# Antibody variants against an Actinocatenispora SH3 domain-containing protein

Target, from an SH3 domain-containing protein of Actinocatenispora: MLDTPSMSAVCGELPRAGETVLIGPSAGPHFAHSYWFRVSAVRPSGESGWVYLDGIDPLTDDSIERSLFVRIEGLVIRR

Starting antibody Fv, with heavy and light chains each numbered sequentially: VH: EVQLVQSGAEVKKPGASVKVSCKASGYTSTSVYTHWVRQAPGQGLEWIGGIRPSNGKTKYRQKFQGRVTMTADTSTSTVYMELSSLRSEDTAVYYCAREDEDGLSGIIVHGLFVWGQGTLVTVSS VL: DVQVTQSPSSLSASVGDRVTITCRSSQSSLNVDNFFTMSWYLHKPGKAPQLLIYEDPVRDSGVPDRFSGSGSGTDFTLTISSLQPEDFATYYCMQVGKKSSTFGQGTKVEIK

Computed backbone of the complex, before any changes:
Amino acid sequence: MLDTPSMSAVCGELPRAGETVLIGPSAGPHFAHSYWFRVSAVRPSGESGWVYLDGIDPLTDDSIERSLFVRIEGLVIRR
Amino acid sequence: EVQLVQSGAEVKKPGASVKVSCKASGYTSTSVYTHWVRQAPGQGLEWIGGIRPSNGKTKYRQKFQGRVTMTADTSTSTVYMELSSLRSEDTAVYYCAREDEDGLSGIIVHGLFVWGQGTLVTVSS
Amino acid sequence: DVQVTQSPSSLSASVGDRVTITCRSSQSSLNVDNFFTMSWYLHKPGKAPQLLIYEDPVRDSGVPDRFSGSGSGTDFTLTISSLQPEDFATYYCMQVGKKSSTFGQGTKVEIK
């Protein structure tokens, strides 16, 4: 949980397509940094509490879609 | 650990050009932007622009468009900023700074994590 | 280019005070076509700037937890919960967009 959650931030929920989420070390041991990620799809992973998020970095000039394996409880959604 | 080392101070006359280098040491990615930021005496920080060395793509603050050129030499891990048609208002300390890349995902992390030591450019008649 | 207004321009404070610095963007961060984030820097004379907060509200590794970032939409805030002697410096926000970035004008935090 962030120190000062805003009215537009939701923690630990499953994101919807089109939403922007903060991915970081709380979402998995394979993340060393935190960054905002715009979700295009949420796919089941077969692991309880974990999903695949398909999406892009909204701040880069490449539009390469990526798939991230994330822990739902570690996500912060900007709503 | 990445370090950024910039070229030395420059003294220029109005109308001249200056080219400042920024060399990365240590292990570094060519996929992140290197940014240039300046601070004139008594002023705040001012973003000039950035370059992504892997593809040479640049972005410039509009007020510098046409006077600034950023280039990269990936073989030497060096980025350059050239500012032309210098004026006394261009007297400043010029910094390079770079973003980072998350090692597993390849996602660019948007913050200026590493800064060069600064290069003083003085423009005087 | 987007305009960012930082306030206050300066403030005087004592060790232990809570300090709040605000940056206001001319555009909303909630607009998907104009997505941006905020970062925050500390700058002391003779030294390069130092990153505090990136991809707001994320604190950089090694930055003390008394520093926190918050905000969305147009208004972003850096808070220092209990000012320490080493925190007297000038602070800058930076709005980070896809095509350009913009620093706020800076806030000088001085000892009272």
């Amino acid at each position: 949980m962030l120190d000062t959650p805003s009215m537009s931030a939701v923690c630990g929920e499953l994101p919807r397509a089109g939403e922007t989420v903060l991915i970081g070390p709380s979402a998995g041991p394979h993340f060393a940094h935190s960054y905002w990620f715009r979700v295009s799809a949420v796919r089941p992973s077969g692991e309880s509490g974990w999903v695949y998020l398909d999406g892009i970095d909204p701040l880069t000039d490449d539009s390469i879609e990526r798939s991230l394996f994330v822990r739902i409880e570690g996500l912060v959604i900007r709503r | 650990e990445v370090q950024l080392v910039q070229s030395g101070a420059e003294v220029k006359k109005p109308g001249a050009s200056v080219k400042v280098s920024c060399k990365a040491s240590g292990y570094t990615s060519t996929s992140v932007y290197t940014h240039w930021v300046r601070q004139a005496p008594g002023q705040g920080l001012e973003w000039i622009g950035g370059i992504r060395p892997s593809n040479g793509k640049t972005k410039y603050r509009q007020k510098f468009q046409g006077r600034v050129t950023m280039t990269a030499d990936t073989s030497t891990s060096t980025v350059y900023m050239e500012l032309s048609s210098l004026r006394s208002e261009d007297t400043a300390v010029y910094y390079c700074a770079r973003e980072d890349e998350d090692g597993l995902s390849g996602i660019i992390v948007h913050g200026l994590f590493v800064w060069g030591q600064g290069t003083l450019v003085t423009v005087s008649s | 280019d987007v305009q960012v207004t930082q306030s206050p321009s300066s403030l005087s404070a004592s060790v232990g005070d809570r300090v709040t610095i605000t940056c206001r963007s001319s555009q909303s961060s909630l607009n998907v076509d104009n997505f941006f984030t905020m970062s925050w820097y500390l700058h002391k004379p003779g030294k390069a700037p130092q990153l505090l907060i990136y991809e707001d509200p994320v604190r950089d590794s090694g930055v003390p937890d008394r520093f926190s970032g918050s905000g969305s939409g147009t208004d972003f805030t850096l808070t220092i919960s209990s000012l320490q002697p080493e925190d007297f410096a000038t602070y800058y926000c930076m709005q980070v967009g896809k095509k350009s970035s913009t620093f706020g004008q800076g806030t000088k935090v001085e000892i009272k």

All structures and outcomes here are computed predictions, not experimental measurements.

## Variant 1

Does I to F at heavy position 107, with F to R at light 35, retain, exceed or fall short of the starting design's predicted binding? Heavy I107 contacts target Y35, F37 and R66; light F35 lies against target T20, W36, P58, L59 and R78.

Result: Predicted binding falls short, and the starting design is kept. Neither new side chain can be placed reliably, so contacts do not explain the loss.

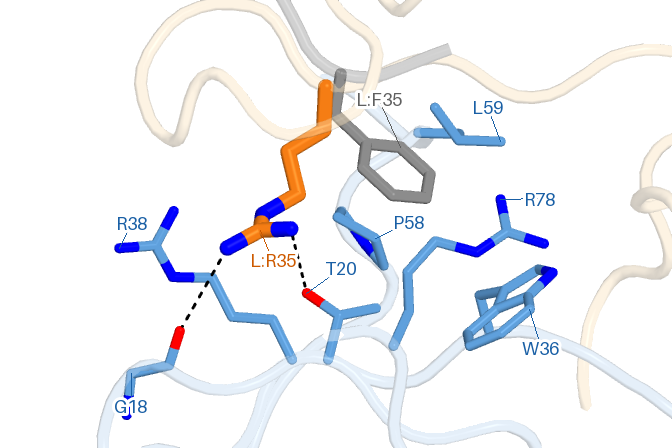
F to R at light 35 near target W36, P58 and L59, with the old side chain gray, the new orange and the target blue. Each close-up shows one of several predicted models, with close polar atoms joined by dashes; the text goes by what most predictions agree on, which may be fewer bonds.

## Variant 2

Which is predicted to bind more strongly, the parent sequence (the best so far) or D to L at heavy 100 with R to Y at light 59? Heavy D100 hydrogen-bonds to target H33; light R59 has no lasting contact.

Result: The variant is predicted stronger and becomes the parent sequence. Heavy L100 packs against target H33, while light Y59 stays unengaged. The histidine ring may prefer a nonpolar neighbour, though neither substitution is tested alone.

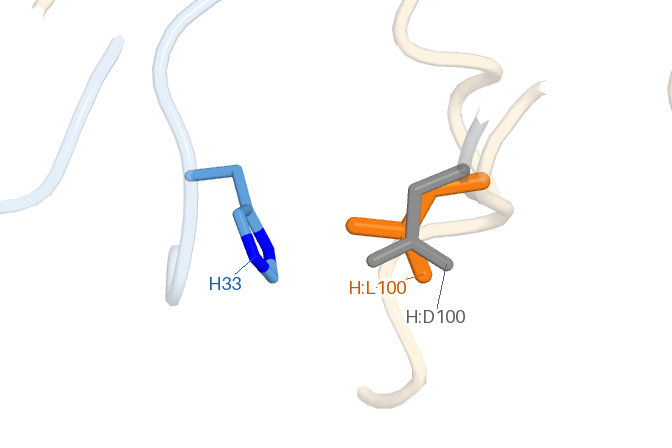
D to L at heavy 100, beside target H33.

## Variant 3

Would F to T at heavy 113, with K to Q at light 98, compromise the antibody's modelled hold? Heavy F113 rests against target H33, and light K98 against target L59, T60 and D61.

Result: Yes, a weaker hold is predicted. Light Q98 keeps those contacts and adds a hydrogen bond to the target T60 backbone, but heavy T113 loses target H33, which may outweigh that gain.

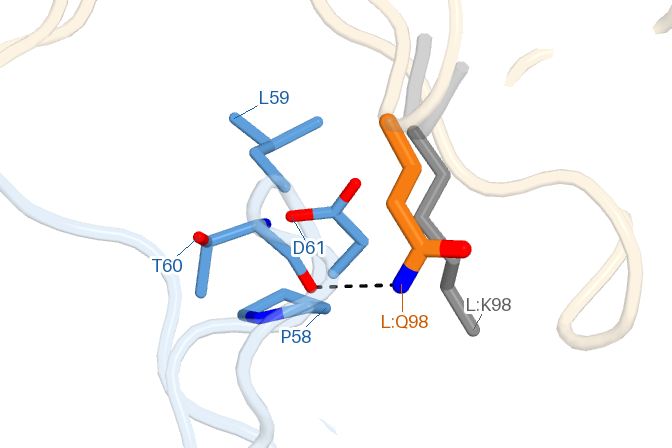
K to Q at light 98, beside target L59, T60 and D61.

## Variant 4

Assume L to Y at heavy 100 and D to N at heavy 102. Heavy L100 contacts target H33, and heavy D102 hydrogen-bonds to the backbone of target A32 and H33. Is binding predicted to drop?

Result: No, it is predicted to stay level, and the parent sequence stands. Heavy Y100 still covers target H33, suggesting that a ring can replace leucine. Heavy N102 bonds to the target H30 backbone instead.

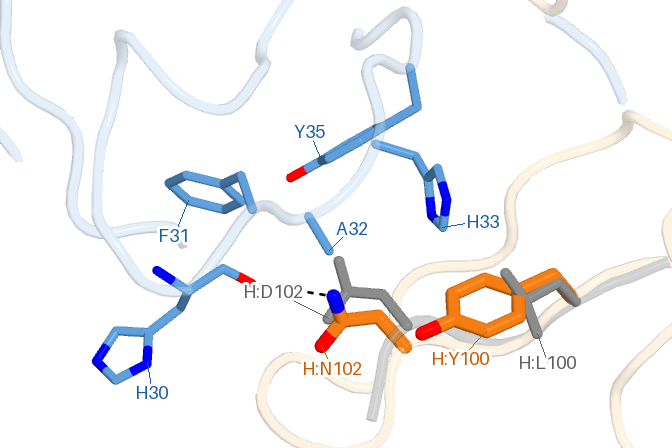
L to Y at heavy 100 and D to N at heavy 102, near target H30, A32 and H33.

## Variant 5

Does D to N at heavy 102, with F to E at light 35, retain, exceed or fall short of the parent sequence's predicted binding? The aspartate bonds to target backbone; the phenylalanine covers the patch around target W36, P58 and L59.

Result: Predicted binding falls far short. The antibody shifts, and heavy N102 only grazes the target. Light E35 gains a hydrogen bond to target T20 and a salt bridge to R38, but these probably cannot replace packing against target W36 and L59.

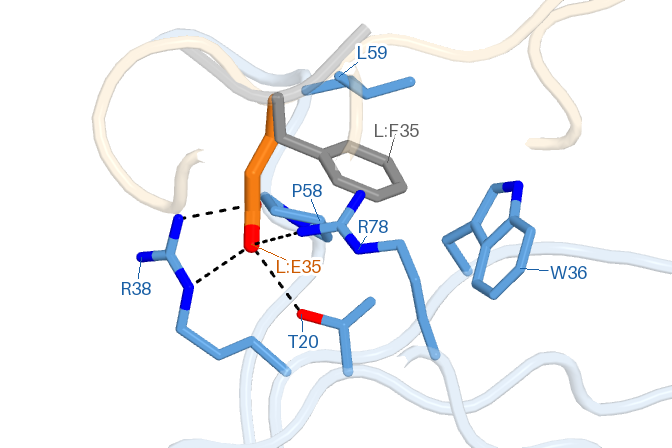
F to E at light 35, among target T20, W36, R38 and L59.

## Variant 6

Which is expected to bind more strongly, the parent sequence or L to S at heavy 100 with I to R at heavy 107? The leucine touches target H33, and the isoleucine target Y35, R66 and L68.

Result: The parent sequence is predicted far stronger. Heavy S100 loses the histidine. Heavy R107 still meets target Y35 and L68 but brings positive charge near target R66. Lost packing and repulsion may both contribute.

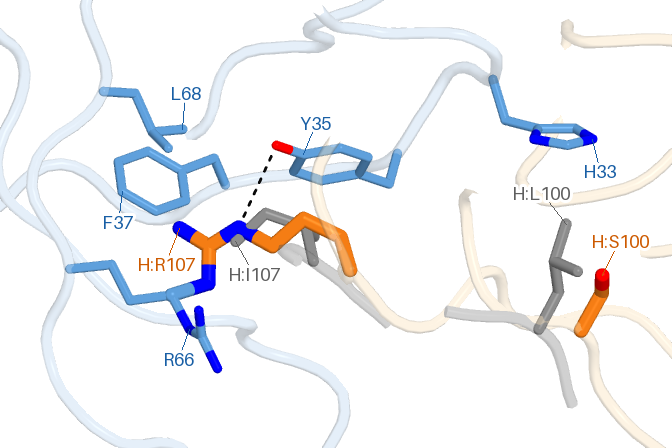
L to S at heavy 100 and I to R at heavy 107, with target H33, Y35, R66 and L68.

## Variant 7

Would F to G at heavy 113, with N to D at light 31, compromise the predicted hold? Heavy F113 contacts target H33; light N31 has no stable target partner.

Result: Yes, the hold is expected to loosen. Neither new residue engages the target, and heavy L100 also loses target H33. The phenylalanine may help support the heavy CDR3 loop.

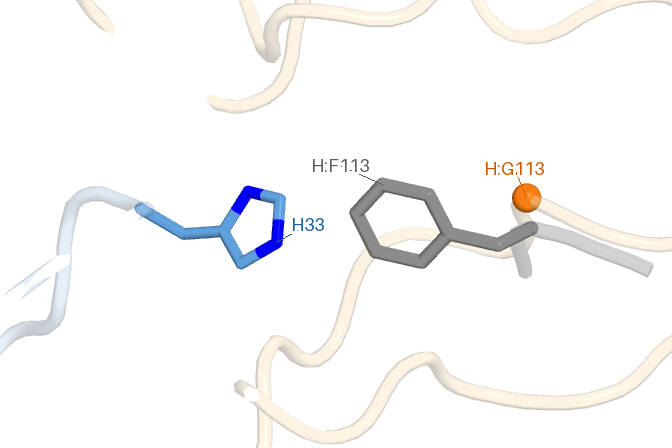
F to G at heavy 113, with target H33.

## Variant 8

Assume F to S at heavy 113 and F to Y at light 35. The first ring touches target H33, the second the patch around target W36. Is binding predicted to drop?

Result: Yes, it is predicted to drop sharply. Heavy S113 and L100 both lose target H33. Light Y35 hydrogen-bonds to target R78 but leaves T20 and W36, so its hydroxyl may fit poorly. Either substitution could contribute.

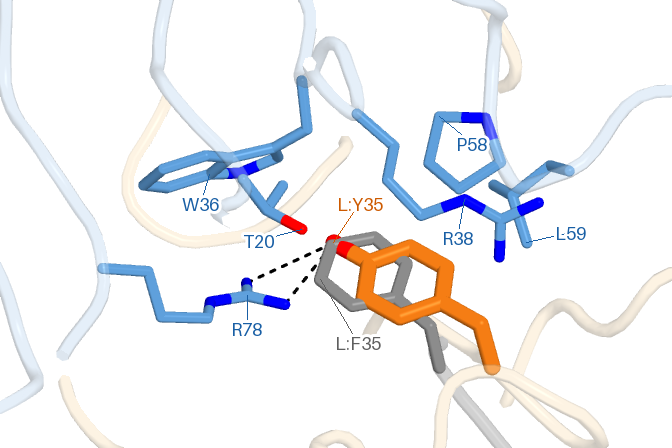
F to Y at light 35, among target T20, W36 and R78.

## Variant 9

Does V to T at heavy 109, with T to L at light 37, retain, exceed or fall short of the parent sequence's predicted binding? Heavy V109 touches target H33; light T37 touches target W36 and L59.

Result: Modelled binding falls short. Heavy T109 adds contact with target Y35, but light L37 loses target W36 and the antibody shifts. Leucine may be too bulky here.

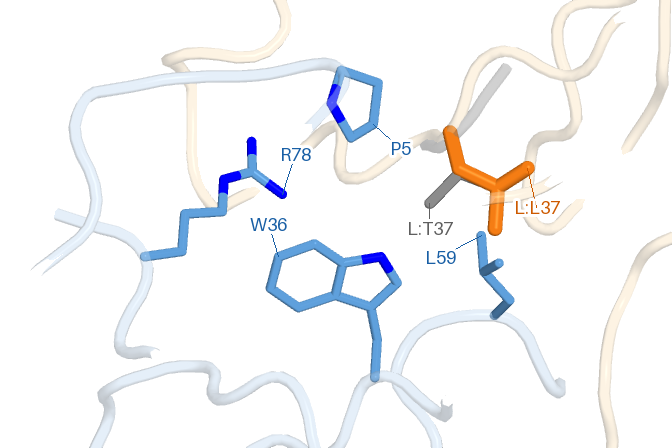
T to L at light 37, near target W36 and L59.

## Variant 10

Which is predicted to bind more strongly, the parent sequence or Y to R at heavy 33 with L to Y at heavy 104? Heavy Y33 brushes target T60 and D62; heavy L104 contacts target H30.

Result: The variant is predicted stronger and becomes the parent sequence. Heavy R33 forms a salt bridge with target D61. Heavy Y104 spreads over target H30, F31 and L68 and hydrogen-bonds to the F69 backbone. Both charge pairing and broader packing plausibly help.

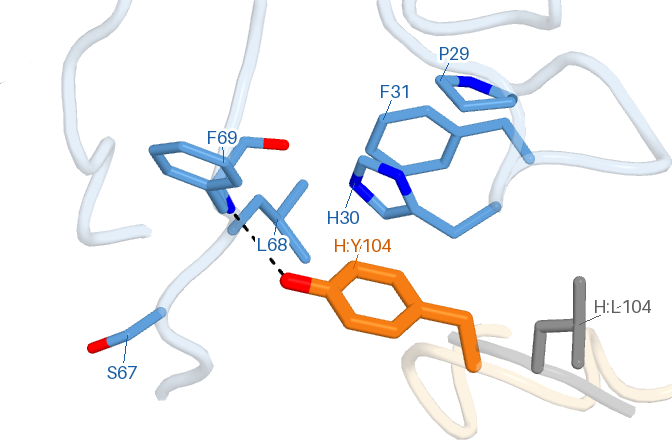
L to Y at heavy 104, among target H30, F31, L68 and F69.

## Variant 11

Would R to Y at heavy 33, with Y to F at heavy 104, compromise the predicted hold? The arginine pairs with target D61; the tyrosine reaches target H30, F31, L68 and F69.

Result: Yes, the modelled hold weakens. The salt bridge disappears, and heavy F104 keeps only target H30. The missing hydroxyl may be what anchors the ring.

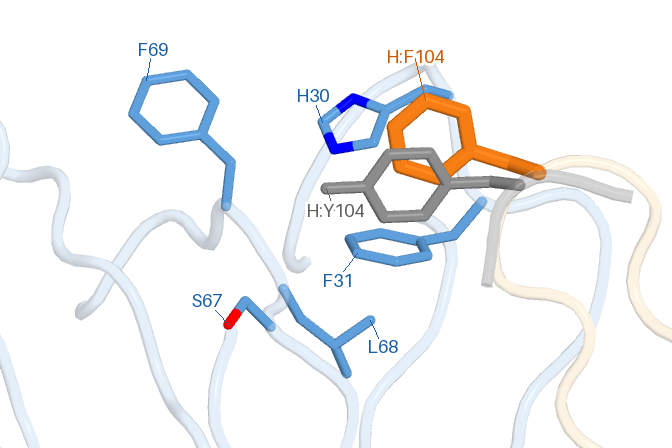
Y to F at heavy 104, with target H30, F31, L68 and F69.

## Variant 12

Assume Y to F at heavy 104 and I to P at heavy 108. The tyrosine bonds to the target F69 backbone; the isoleucine only skims target Y35 and D57. Is binding predicted to drop?

Result: Yes, a large drop is predicted. Heavy F104 again keeps only target H30. Heavy P108 remains marginal, but heavy G106 loses its backbone bond to target R66, so proline may distort the loop.

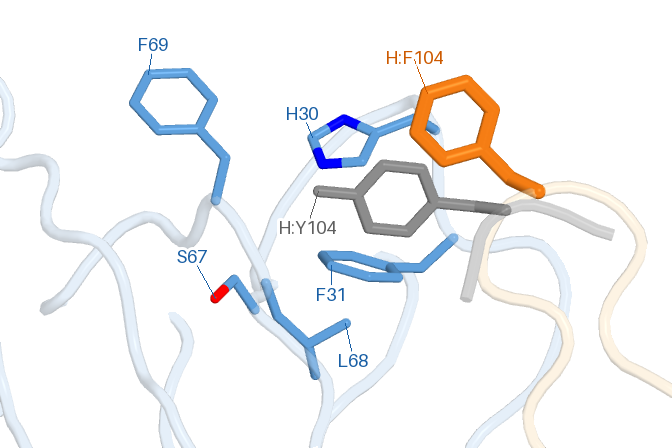
Y to F at heavy 104, near target H30 and F69.

## Variant 13

Does F to W at light 35, with Y to H at light 59, retain, exceed or fall short of the parent sequence's predicted binding? Light F35 covers the target W36 patch; light Y59 makes no lasting contact.

Result: Predicted binding is retained, and the parent sequence stays. Light W35 covers target T20, W36, P58 and L59, though not R78, suggesting room for a larger, mostly nonpolar ring. Light H59 grazes target D3.

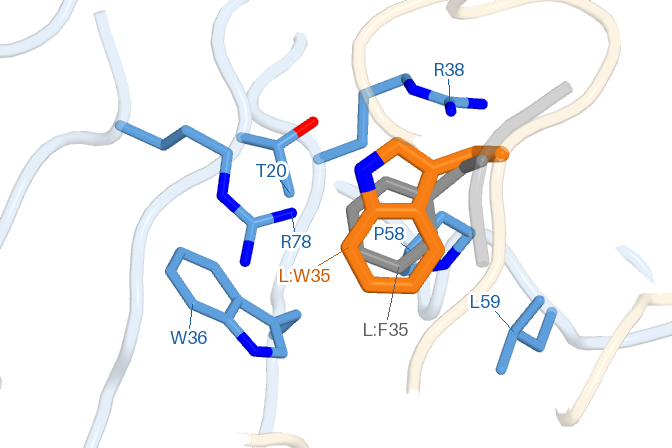
F to W at light 35, among target T20, W36, P58 and L59.

## Variant 14

Which is expected to bind more strongly, the parent sequence or K to N at heavy 57 with Y to H at light 59? The lysine brushes target D61; the tyrosine is unengaged.

Result: Neither; they are predicted to be about equal, so the parent sequence stays. Heavy N57 also brushes target D61, and light H59 finds no steady partner. Both positions seem peripheral.

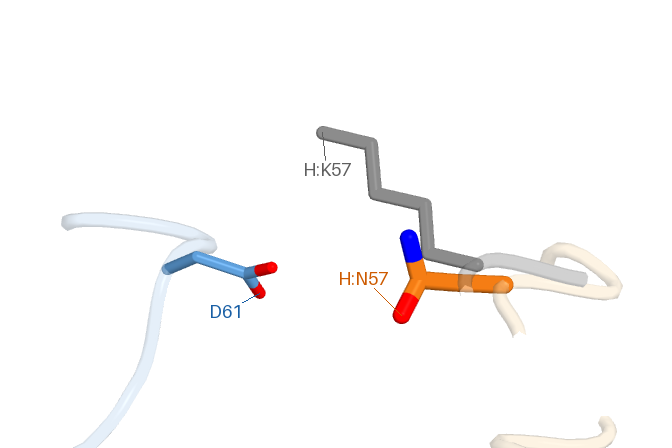
K to N at heavy 57, near target D61.

## Variant 15

Would R to K at heavy 33, with V to I at light 96, compromise the modelled hold? Heavy R33 pairs with target D61; light V96 scarcely reaches target L59.

Result: Unlikely; the predicted hold stays about the same, and the parent sequence is kept. Light I96 remains marginal. Heavy K33 loses the salt bridge, hinting that heavy Y104 matters more in variant 10.

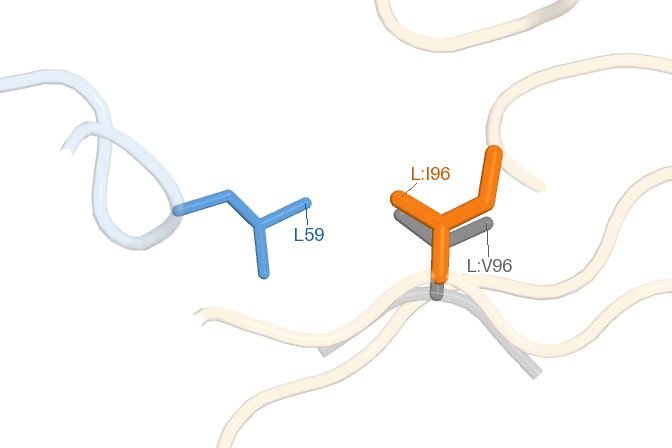
V to I at light 96, near target L59.

## Variant 16

Assume Y to F at heavy 104 and S to T at light 100. The tyrosine contacts target H30, F31, L68 and F69; the serine has no steady target partner. Is binding predicted to drop?

Result: Yes, it is predicted to drop. Heavy F104 keeps target H30 and F31 but loses L68 and the bond to F69. Light T100 stays unengaged, making the missing hydroxyl the likelier cause.

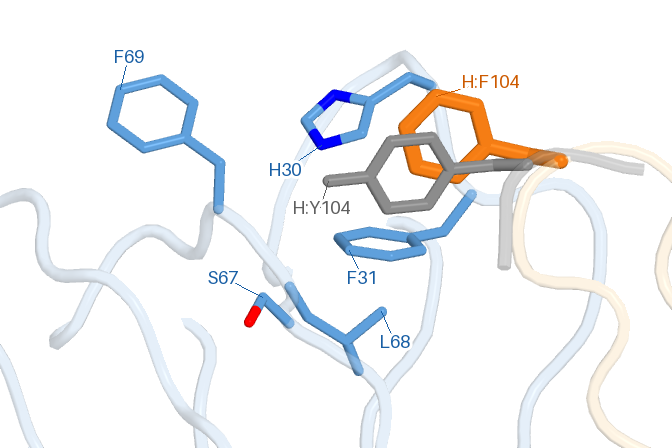
Y to F at heavy 104, beside target H30, F31, L68 and F69.

## What the predictions favor

The best design is variant 10, which carries heavy R33, L100 and Y104 and light Y59. It is predicted to bind far better than the start, with moderate confidence in the modelled interface.

Final sequence: VH: EVQLVQSGAEVKKPGASVKVSCKASGYTSTSVRTHWVRQAPGQGLEWIGGIRPSNGKTKYRQKFQGRVTMTADTSTSTVYMELSSLRSEDTAVYYCARELEDGYSGIIVHGLFVWGQGTLVTVSS VL: DVQVTQSPSSLSASVGDRVTITCRSSQSSLNVDNFFTMSWYLHKPGKAPQLLIYEDPVYDSGVPDRFSGSGSGTDFTLTISSLQPEDFATYYCMQVGKKSSTFGQGTKVEIK

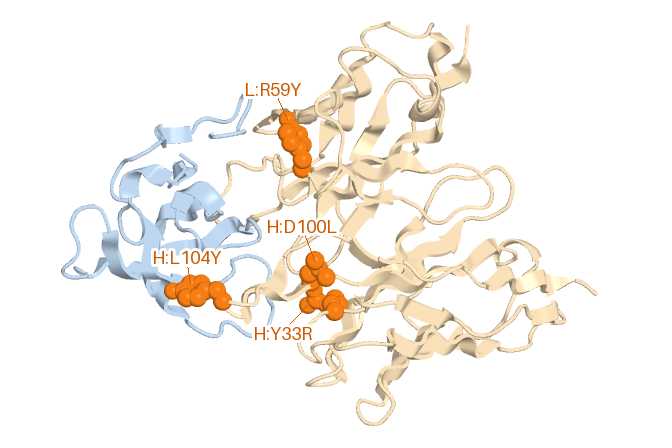
The final complex, with the target pale blue, the antibody pale orange and side chains that differ from the start as orange spheres.

The predictions favor an interface carried mainly by heavy CDR3 and light CDR1, although paired substitutions make each preference an inference. Heavy 104 suits tyrosine, whose ring covers target H30, F31 and L68 while its hydroxyl reaches the F69 backbone. Heavy 100 suits leucine or tyrosine against target H33, and heavy 107 isoleucine among target Y35, F37 and R66. Light 35 suits phenylalanine or tryptophan over target W36, P58 and L59. Heavy 33 and 57 and light 59 and 96 appear more tolerant.

The predictions also favor keeping heavy F113, heavy V109 and light T37, and avoiding charge or a hydroxyl at light 35, arginine beside target R66 and proline at heavy 108. On this target, new polar bonds do not appear to repay lost nonpolar packing.